# Mutating a minibinder against signal recognition particle 19 kDa protein

The target is the signal recognition particle 19 kDa protein from Thermoplasmata.

Target sequence: MRDKWVIWPIYIDATASRKQGRKISRERAVKNPTADDIVKAAKKLGLNPVKEEKSYPKRWWRREGRVLVDKKERKMSILVKIAENVKQSKLNI

Starting binder sequence: ESIFELAEKFAEKILGKYDLELLERFKEILKEYRGSSFFTVELSEFYRGLKKNYESGKISEKFVVEMFENFMDMVEDHFEDEKENQ

Modelled complex:
């Protein structure tokens, strides 16, 4: 097992279906999150993020990257916190 | 031939040239998750799309290796999530 969670942007992407890879509800998700958005949020949460230039298998053409974060909590809790932080940093009103 | 046999043969053809450890990891994943309907569906979609893009020249062999690794990470992440949500 890894000592860090793998966070793909699609996991918290409101534009993606759960079949495509979204792991949180659309209401909690963010439109078009980037790996950089996730890095910024994870830094604020003290999760020591590491960005990797990898492509998600179901939409590899976007070449979105992924972010590794510390396993300080259950993965779903971290995903929701990251998504909420990204929302606060974006003007999505 | 089953989707498992087809995907394994394709993995042997490509990963066998570049990364034998990754090939062995893929074989272990096939063995471990062949009883899962989630895995069977995801493997089928992954294999069909990957092979089509490779044979049409849209992606290189080295990118195929990267896609196998990313697919395996995605699958293991899915099953790790299920274990943690007991």

All structures and binding outcomes described here are computed predictions, not measurements.

## Mutant 1: N70I + N85Q

N70I + N85Q greatly reduces predicted binding, so the starting design remains the incumbent. In binder helix 4, Asn70 lies against target Trp8 and Pro57 and hydrogen-bonds to the target's Ser55 backbone, while Asn85 only grazes target Met76. The mutant cannot be placed reliably. Isoleucine's side chain cannot hydrogen-bond, a plausible cause, although the two mutations are not separated.

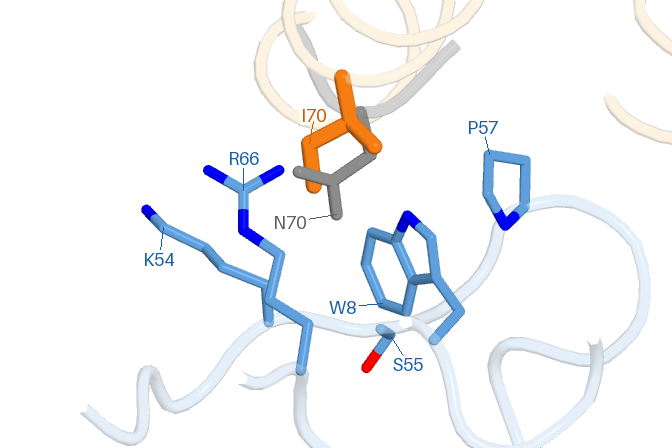
N70I with target Trp8, Ser55 and Pro57, showing the old side chain in gray, the new one in orange and target residues in blue. Only one of the repeated predictions is pictured each time, with dashes for its possible hydrogen bonds; the text goes by what most predictions agree on, which may be fewer bonds.

## Mutant 2: G49T + N70S

With G49T + N70S, predicted binding is essentially unchanged, and neither mutation is kept. Binder Ser70 reproduces the asparagine's packing against target Trp8 and Pro57 and its bond to the Ser55 backbone, suggesting that a small hydroxyl can fill the same role. In binder helix 3, Thr49 brushes target Trp60, where glycine had no consistent contact. Binder Phe63 also gains packing against target Arg63.

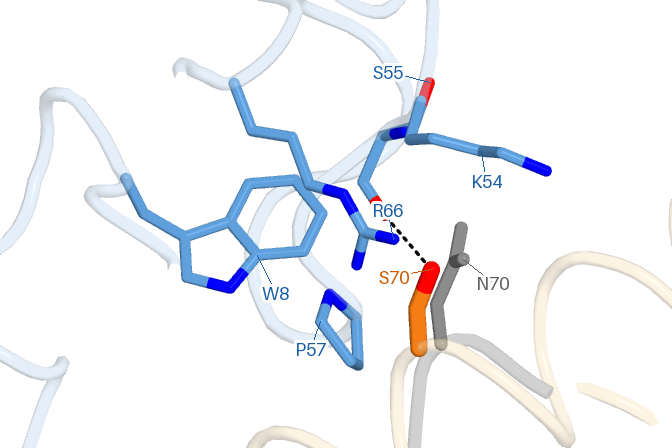
N70S beside target Trp8, Ser55 and Pro57.

## Mutant 3: E45G

Predicted binding is reduced by E45G, which is discarded. Glu45 in binder helix 3 forms a salt bridge with target Lys19, and the mutant has no dependable bound model. Glycine removes the charge and tends to loosen helices, so either effect could contribute.

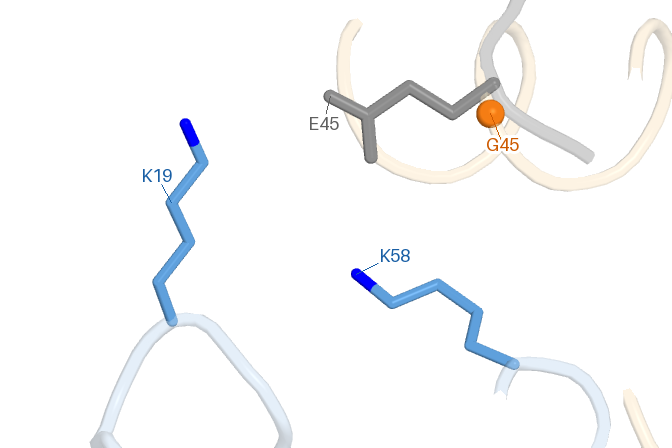
E45G with target Lys19 and Lys58.

## Mutant 4: F63E

F63E reduces predicted binding, and the incumbent stands. In binder helix 4, Phe63 rests against target Trp60. Glu63 instead forms a salt bridge with target Arg63, and binder Glu45 gains one with target Lys58. These charge pairs apparently do not repay the loss of aromatic packing on the tryptophan.

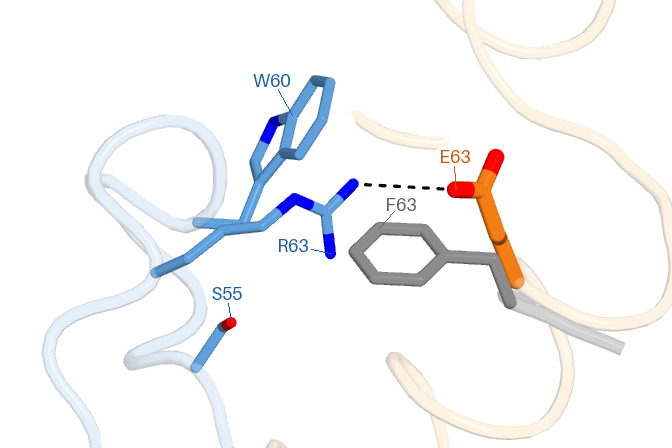
F63E among target Ser55, Trp60 and Arg63.

## Mutant 5: E42Y

E42Y brings a large reduction in predicted binding and is dropped. Glu42 in binder helix 3 pairs with both Lys19 and Lys58 of the target. With tyrosine there, no convincing complex emerges, probably because a bulky neutral ring cannot replace a carboxylate shared between positive charges.

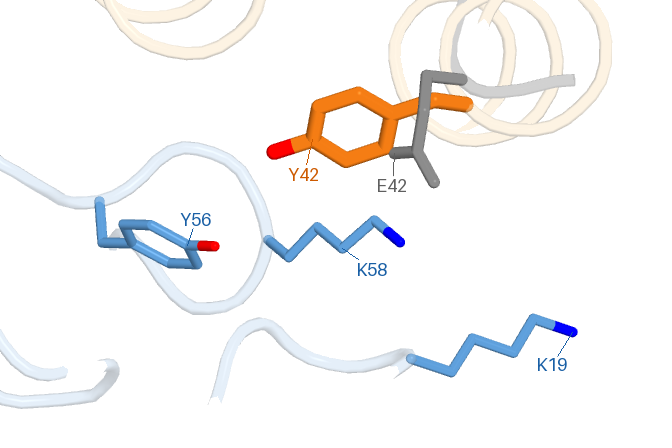
E42Y near target Lys19, Tyr56 and Lys58.

## Mutant 6: E84K

With E84K, predicted binding is reduced, so the incumbent holds. Glu84, near the end of binder helix 4, hydrogen-bonds through its backbone to target Arg74. The mutant's placement is uncertain. A backbone bond does not itself require glutamate, so repulsion between lysine and this positively charged target may be the better explanation.

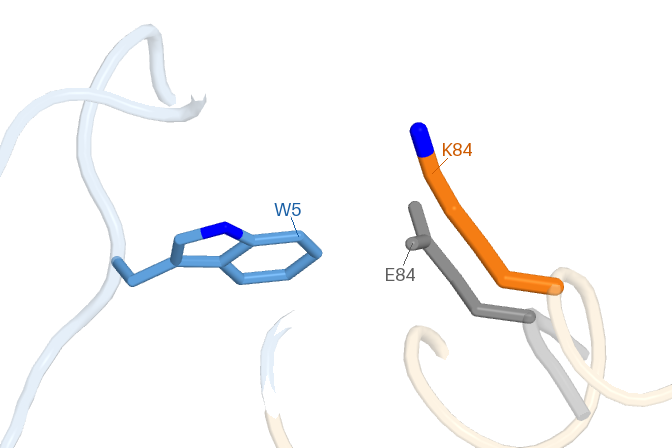
E84K with target Trp5.

## Mutant 7: E21K

E21K improves predicted binding, and this mutant becomes the incumbent. Position 21 lies in binder helix 2, where neither glutamate nor lysine touches the target consistently. Elsewhere, the backbone bond from binder Glu84 to target Arg74 disappears. The contacts do not explain the gain.

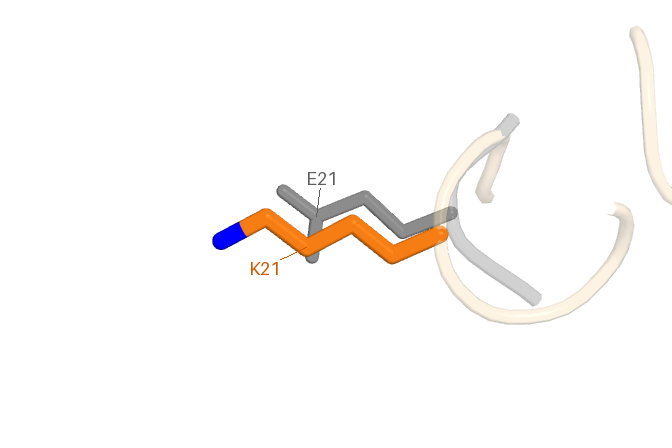
E21K, with no target residue near enough to draw.

## Mutant 8: E45I + E66P

Predicted binding falls sharply with E45I + E66P, and the pair is rejected. Binder Ile45 trades the salt bridge with target Lys19 for packing against Lys58. In binder helix 4, Pro66 loses the bond that Glu66 makes to the target's Ser55 backbone, and proline may also distort the helix.

Binder Asp73 and Asp81 gain contacts, but binder Glu42, Met67 and Asn70 lose target Lys19, Ser55 and Trp8, respectively. Either mutation could be responsible.

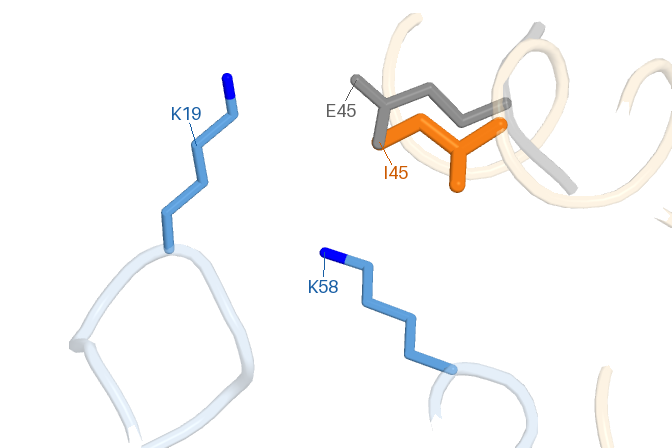
E45I beside target Lys19 and Lys58.

## Mutant 9: M74Y

M74Y strongly reduces predicted binding and is not kept. In binder helix 4, tyrosine sits against target Tyr56 and Pro57, as methionine does. However, binder Glu42 loses target Lys19, Met67 loses target Ser55 and Asn70 loses target Trp8, although binder Glu45 gains a bridge to target Lys58. The rigid ring may fit less easily than flexible methionine, disturbing the surrounding interface.

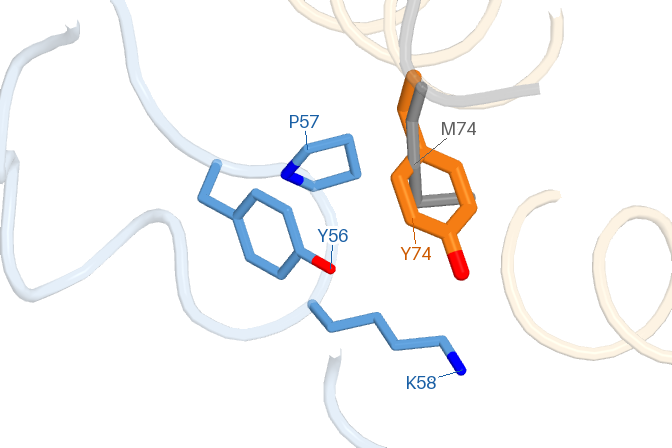
M74Y with target Tyr56, Pro57 and Lys58.

## Mutant 10: E28R + E80F

Predicted binding is improved by E28R + E80F, and both join E21K in the incumbent. Position 28 in binder helix 2 has no lasting target contact before or after. In helix 4, Phe80 takes over the glutamate's packing against target Trp5. An aromatic ring is plausibly a better partner for tryptophan, but neither mutation is tested alone, so the credit cannot be assigned.

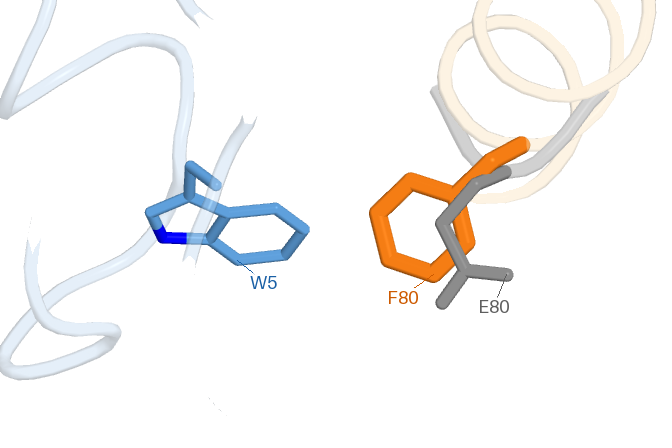
E80F next to target Trp5.

## Mutant 11: I59M + D77Q

I59M + D77Q reduces predicted binding, leaving the incumbent in place. Binder loop position 59 stays against target Trp60. In helix 4, Asp77 hydrogen-bonds to target Tyr11 and forms a salt bridge with Lys75. Gln77 instead bonds to target Lys75 and the backbone of Lys4 and Val6, and leans on target Trp5 and Val6.

Despite new contacts from binder Glu45, Phe46 and Asn53, binder Met74 leaves target Tyr56 and Pro57, and Glu42 loses target Lys19. Removing the charge at 77 may drive this rearrangement, though I59M could contribute.

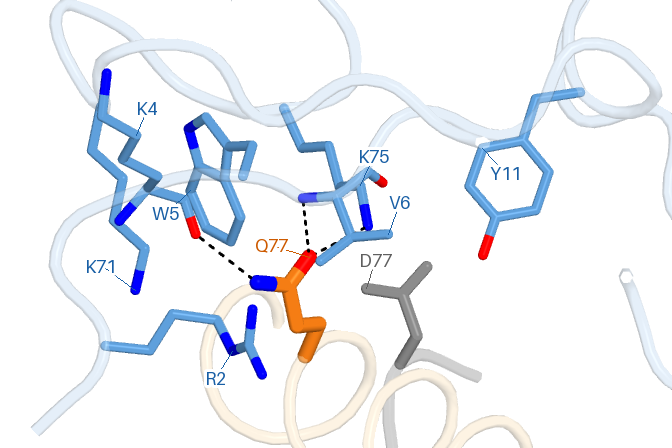
D77Q among target Lys4, Trp5, Val6, Tyr11 and Lys75.

## Mutant 12: E42N

With E42N, predicted binding is greatly reduced, and the mutation is discarded. Binder Glu42's salt bridges with target Lys19 and Lys58 give way to a hydrogen bond with Lys58, and binder Glu45 also loses its bridge to target Lys19. Together with E42Y, this suggests that the site needs glutamate's charge, and perhaps its reach.

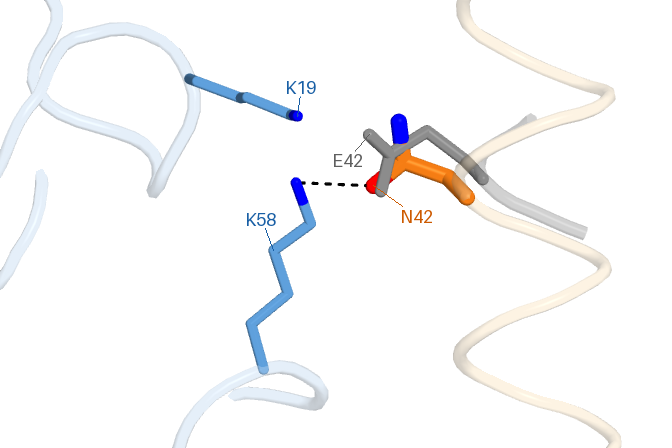
E42N with target Lys19 and Lys58.

## Mutant 13: E69W

E69W cuts predicted binding steeply, so the incumbent stays. Glu69 in binder helix 4 forms a salt bridge with target Lys54, whereas the mutant yields no trustworthy bound arrangement. Lost charge pairing, added bulk or both could account for this.

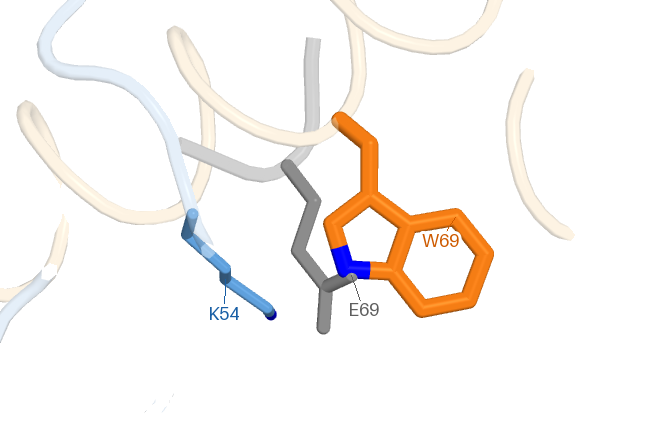
E69W beside target Lys54.

## Mutant 14: H78E

Predicted binding is much reduced by H78E, which is dropped. His78 in binder helix 4 only skims target Lys23. Glu78 forms a salt bridge with that lysine, but the bridge from binder Glu42 to target Lys19 is lost. The new pair may come at the expense of a more valuable one.

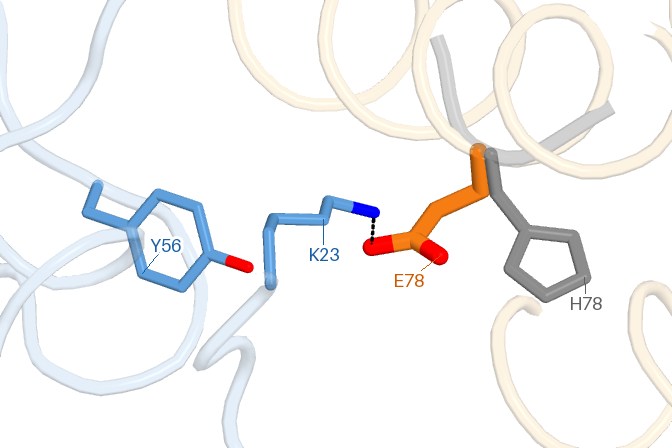
H78E near target Lys23 and Tyr56.

## Mutant 15: F63E + N70S

F63E + N70S greatly reduces predicted binding and is rejected. The binder shifts on the target, and Glu63 finds no stable partner to replace Phe63's contact with target Trp60. Binder Ser70 keeps target Ser55 and Pro57 but not Trp8, and binder Glu42 loses target Lys19. F63E is the likelier cause, since it is also unfavorable alone.

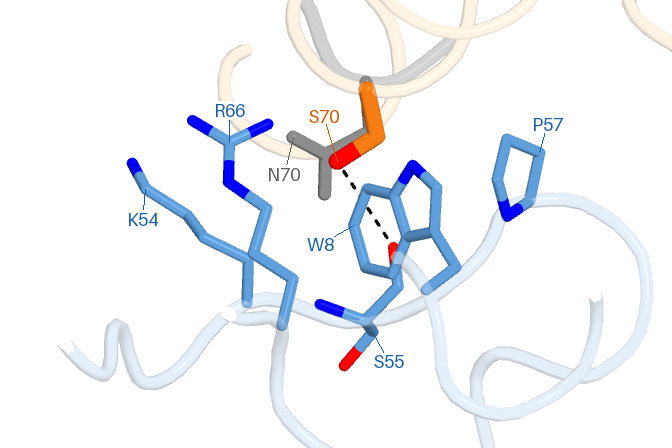
N70S with target Trp8, Lys54, Ser55 and Pro57.

## Mutant 16: N70L

With N70L, predicted binding is reduced, and the incumbent is retained. Binder Leu70 contacts target Trp8, Lys54 and Pro57 but lacks the asparagine's bond to the Ser55 backbone. Binder Glu66 also loses its bond to that backbone and replaces Glu69 as the salt-bridge partner of target Lys54. Hydrophobic packing seems a poor substitute for hydrogen bonding here, consistent with the mutant containing N70I.

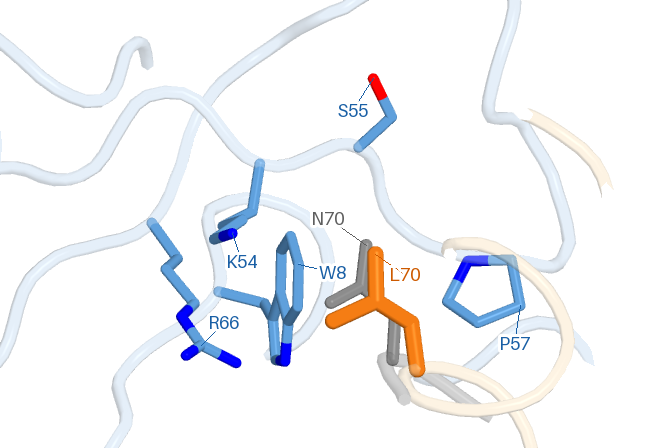
N70L among target Trp8, Lys54, Ser55 and Pro57.

## Mutant 17: E66R + D77E

E66R + D77E causes a large drop in predicted binding, and neither is kept. In the incumbent, binder Glu66 engages target Lys54 and the Ser55 backbone, while binder Asp77 holds target Tyr11 and Lys75. The mutant has no reliable placement. Arginine may repel target Lys54, or the longer acid may fit poorly at 77, but the pair cannot distinguish these possibilities.

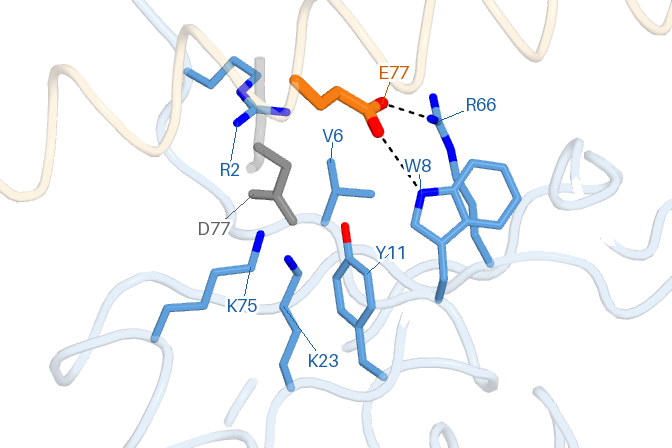
D77E with target Trp8, Tyr11 and Lys75.

## Mutant 18: N70S

N70S alone improves predicted binding and enters the incumbent. Like asparagine, binder Ser70 lies against target Trp8 and Pro57 and bonds to the Ser55 backbone. Binder Asp81 additionally meets target Met76.

A smaller side chain that preserves the hydrogen bond may let the helix settle better. The benefit appears to depend on context, since N70S gives no gain alongside G49T in the starting design and does not rescue F63E.

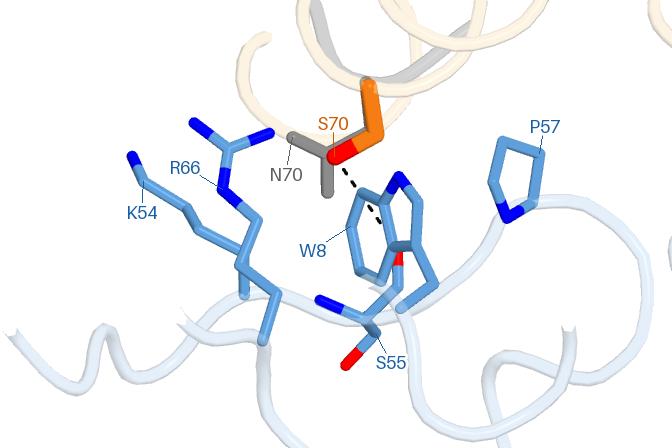
N70S near target Trp8, Ser55, Pro57 and Arg66.

## Mutant 19: E84K

On this incumbent, E84K greatly reduces predicted binding and is discarded. Binder Glu84 now forms a salt bridge with target Arg74, whereas Lys84 makes no persistent contact. Binder Asp81 also loses its packing against target Lys23 and Met76 and its bridge to Lys75. Reversing a charge that is now paired may explain why the penalty exceeds that in mutant 6.

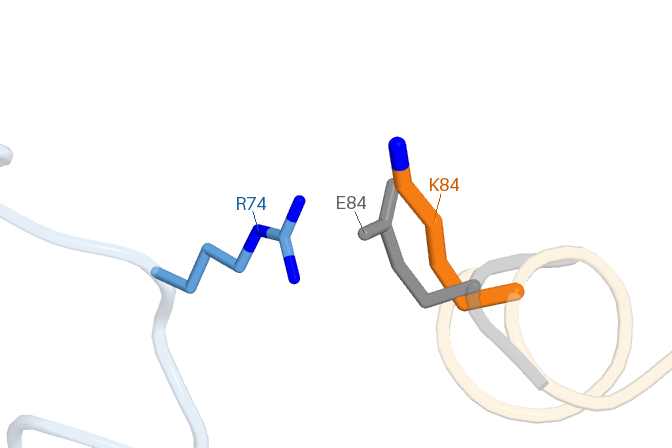
E84K beside target Arg74.

## The resulting design

The best design is mutant 18, which carries E21K + E28R + N70S + E80F. Its predicted binding is greatly improved over the start, and its interface is modelled with confidence.

Final binder sequence: ESIFELAEKFAEKILGKYDLKLLERFKRILKEYRGSSFFTVELSEFYRGLKKNYESGKISEKFVVEMFESFMDMVEDHFFDEKENQ

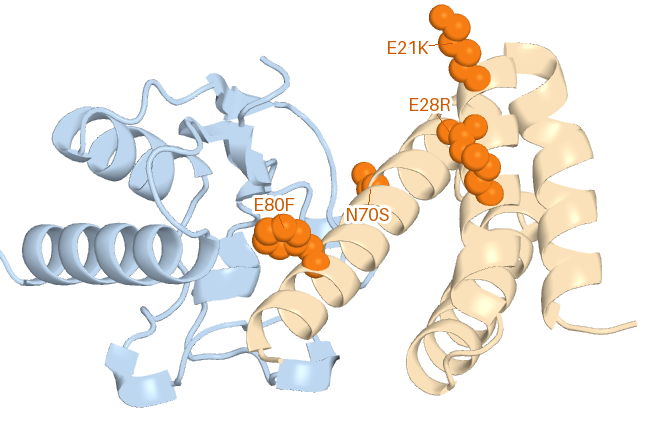
The final complex, with the target in pale blue, the binder in pale orange and side chains that differ from the start as orange spheres.

## What this target wants from a binder

The predictions favor acidic side chains placed to meet the target's lysines and arginines. On binder helix 3, Glu42 pairs with target Lys19 and Lys58, and Glu45 shares Lys19. On helix 4, Glu69 pairs with target Lys54 and Glu84 with target Arg74. Single mutations at each of these positions reduce predicted binding. Binder Asp73, Asp77 and Asp81 extend the pattern to target Arg66, Lys75 and Lys23, although none is tested in isolation.

Among these charges, the models favor close packing on the target's rings: binder Phe63, with Ile59 and Met67, on target Trp60, and flexible Met74 on target Tyr56 and Pro57. Binder position 70 does best with a small polar side chain that bonds to the target's Ser55 backbone, as binder Glu66 also does. Binder Phe80 on target Trp5 is supported only in combination with Arg28, and binder Lys21 helps without any steady contact.

The predictions argue against removing or reversing the paired acids, and against an acid at 63, a branched hydrophobic residue at 70 or tyrosine at 74. New salt bridges also need to be weighed against what they displace: those made by binder Glu63 and Glu78 each come with a lost contact and weaker predicted binding.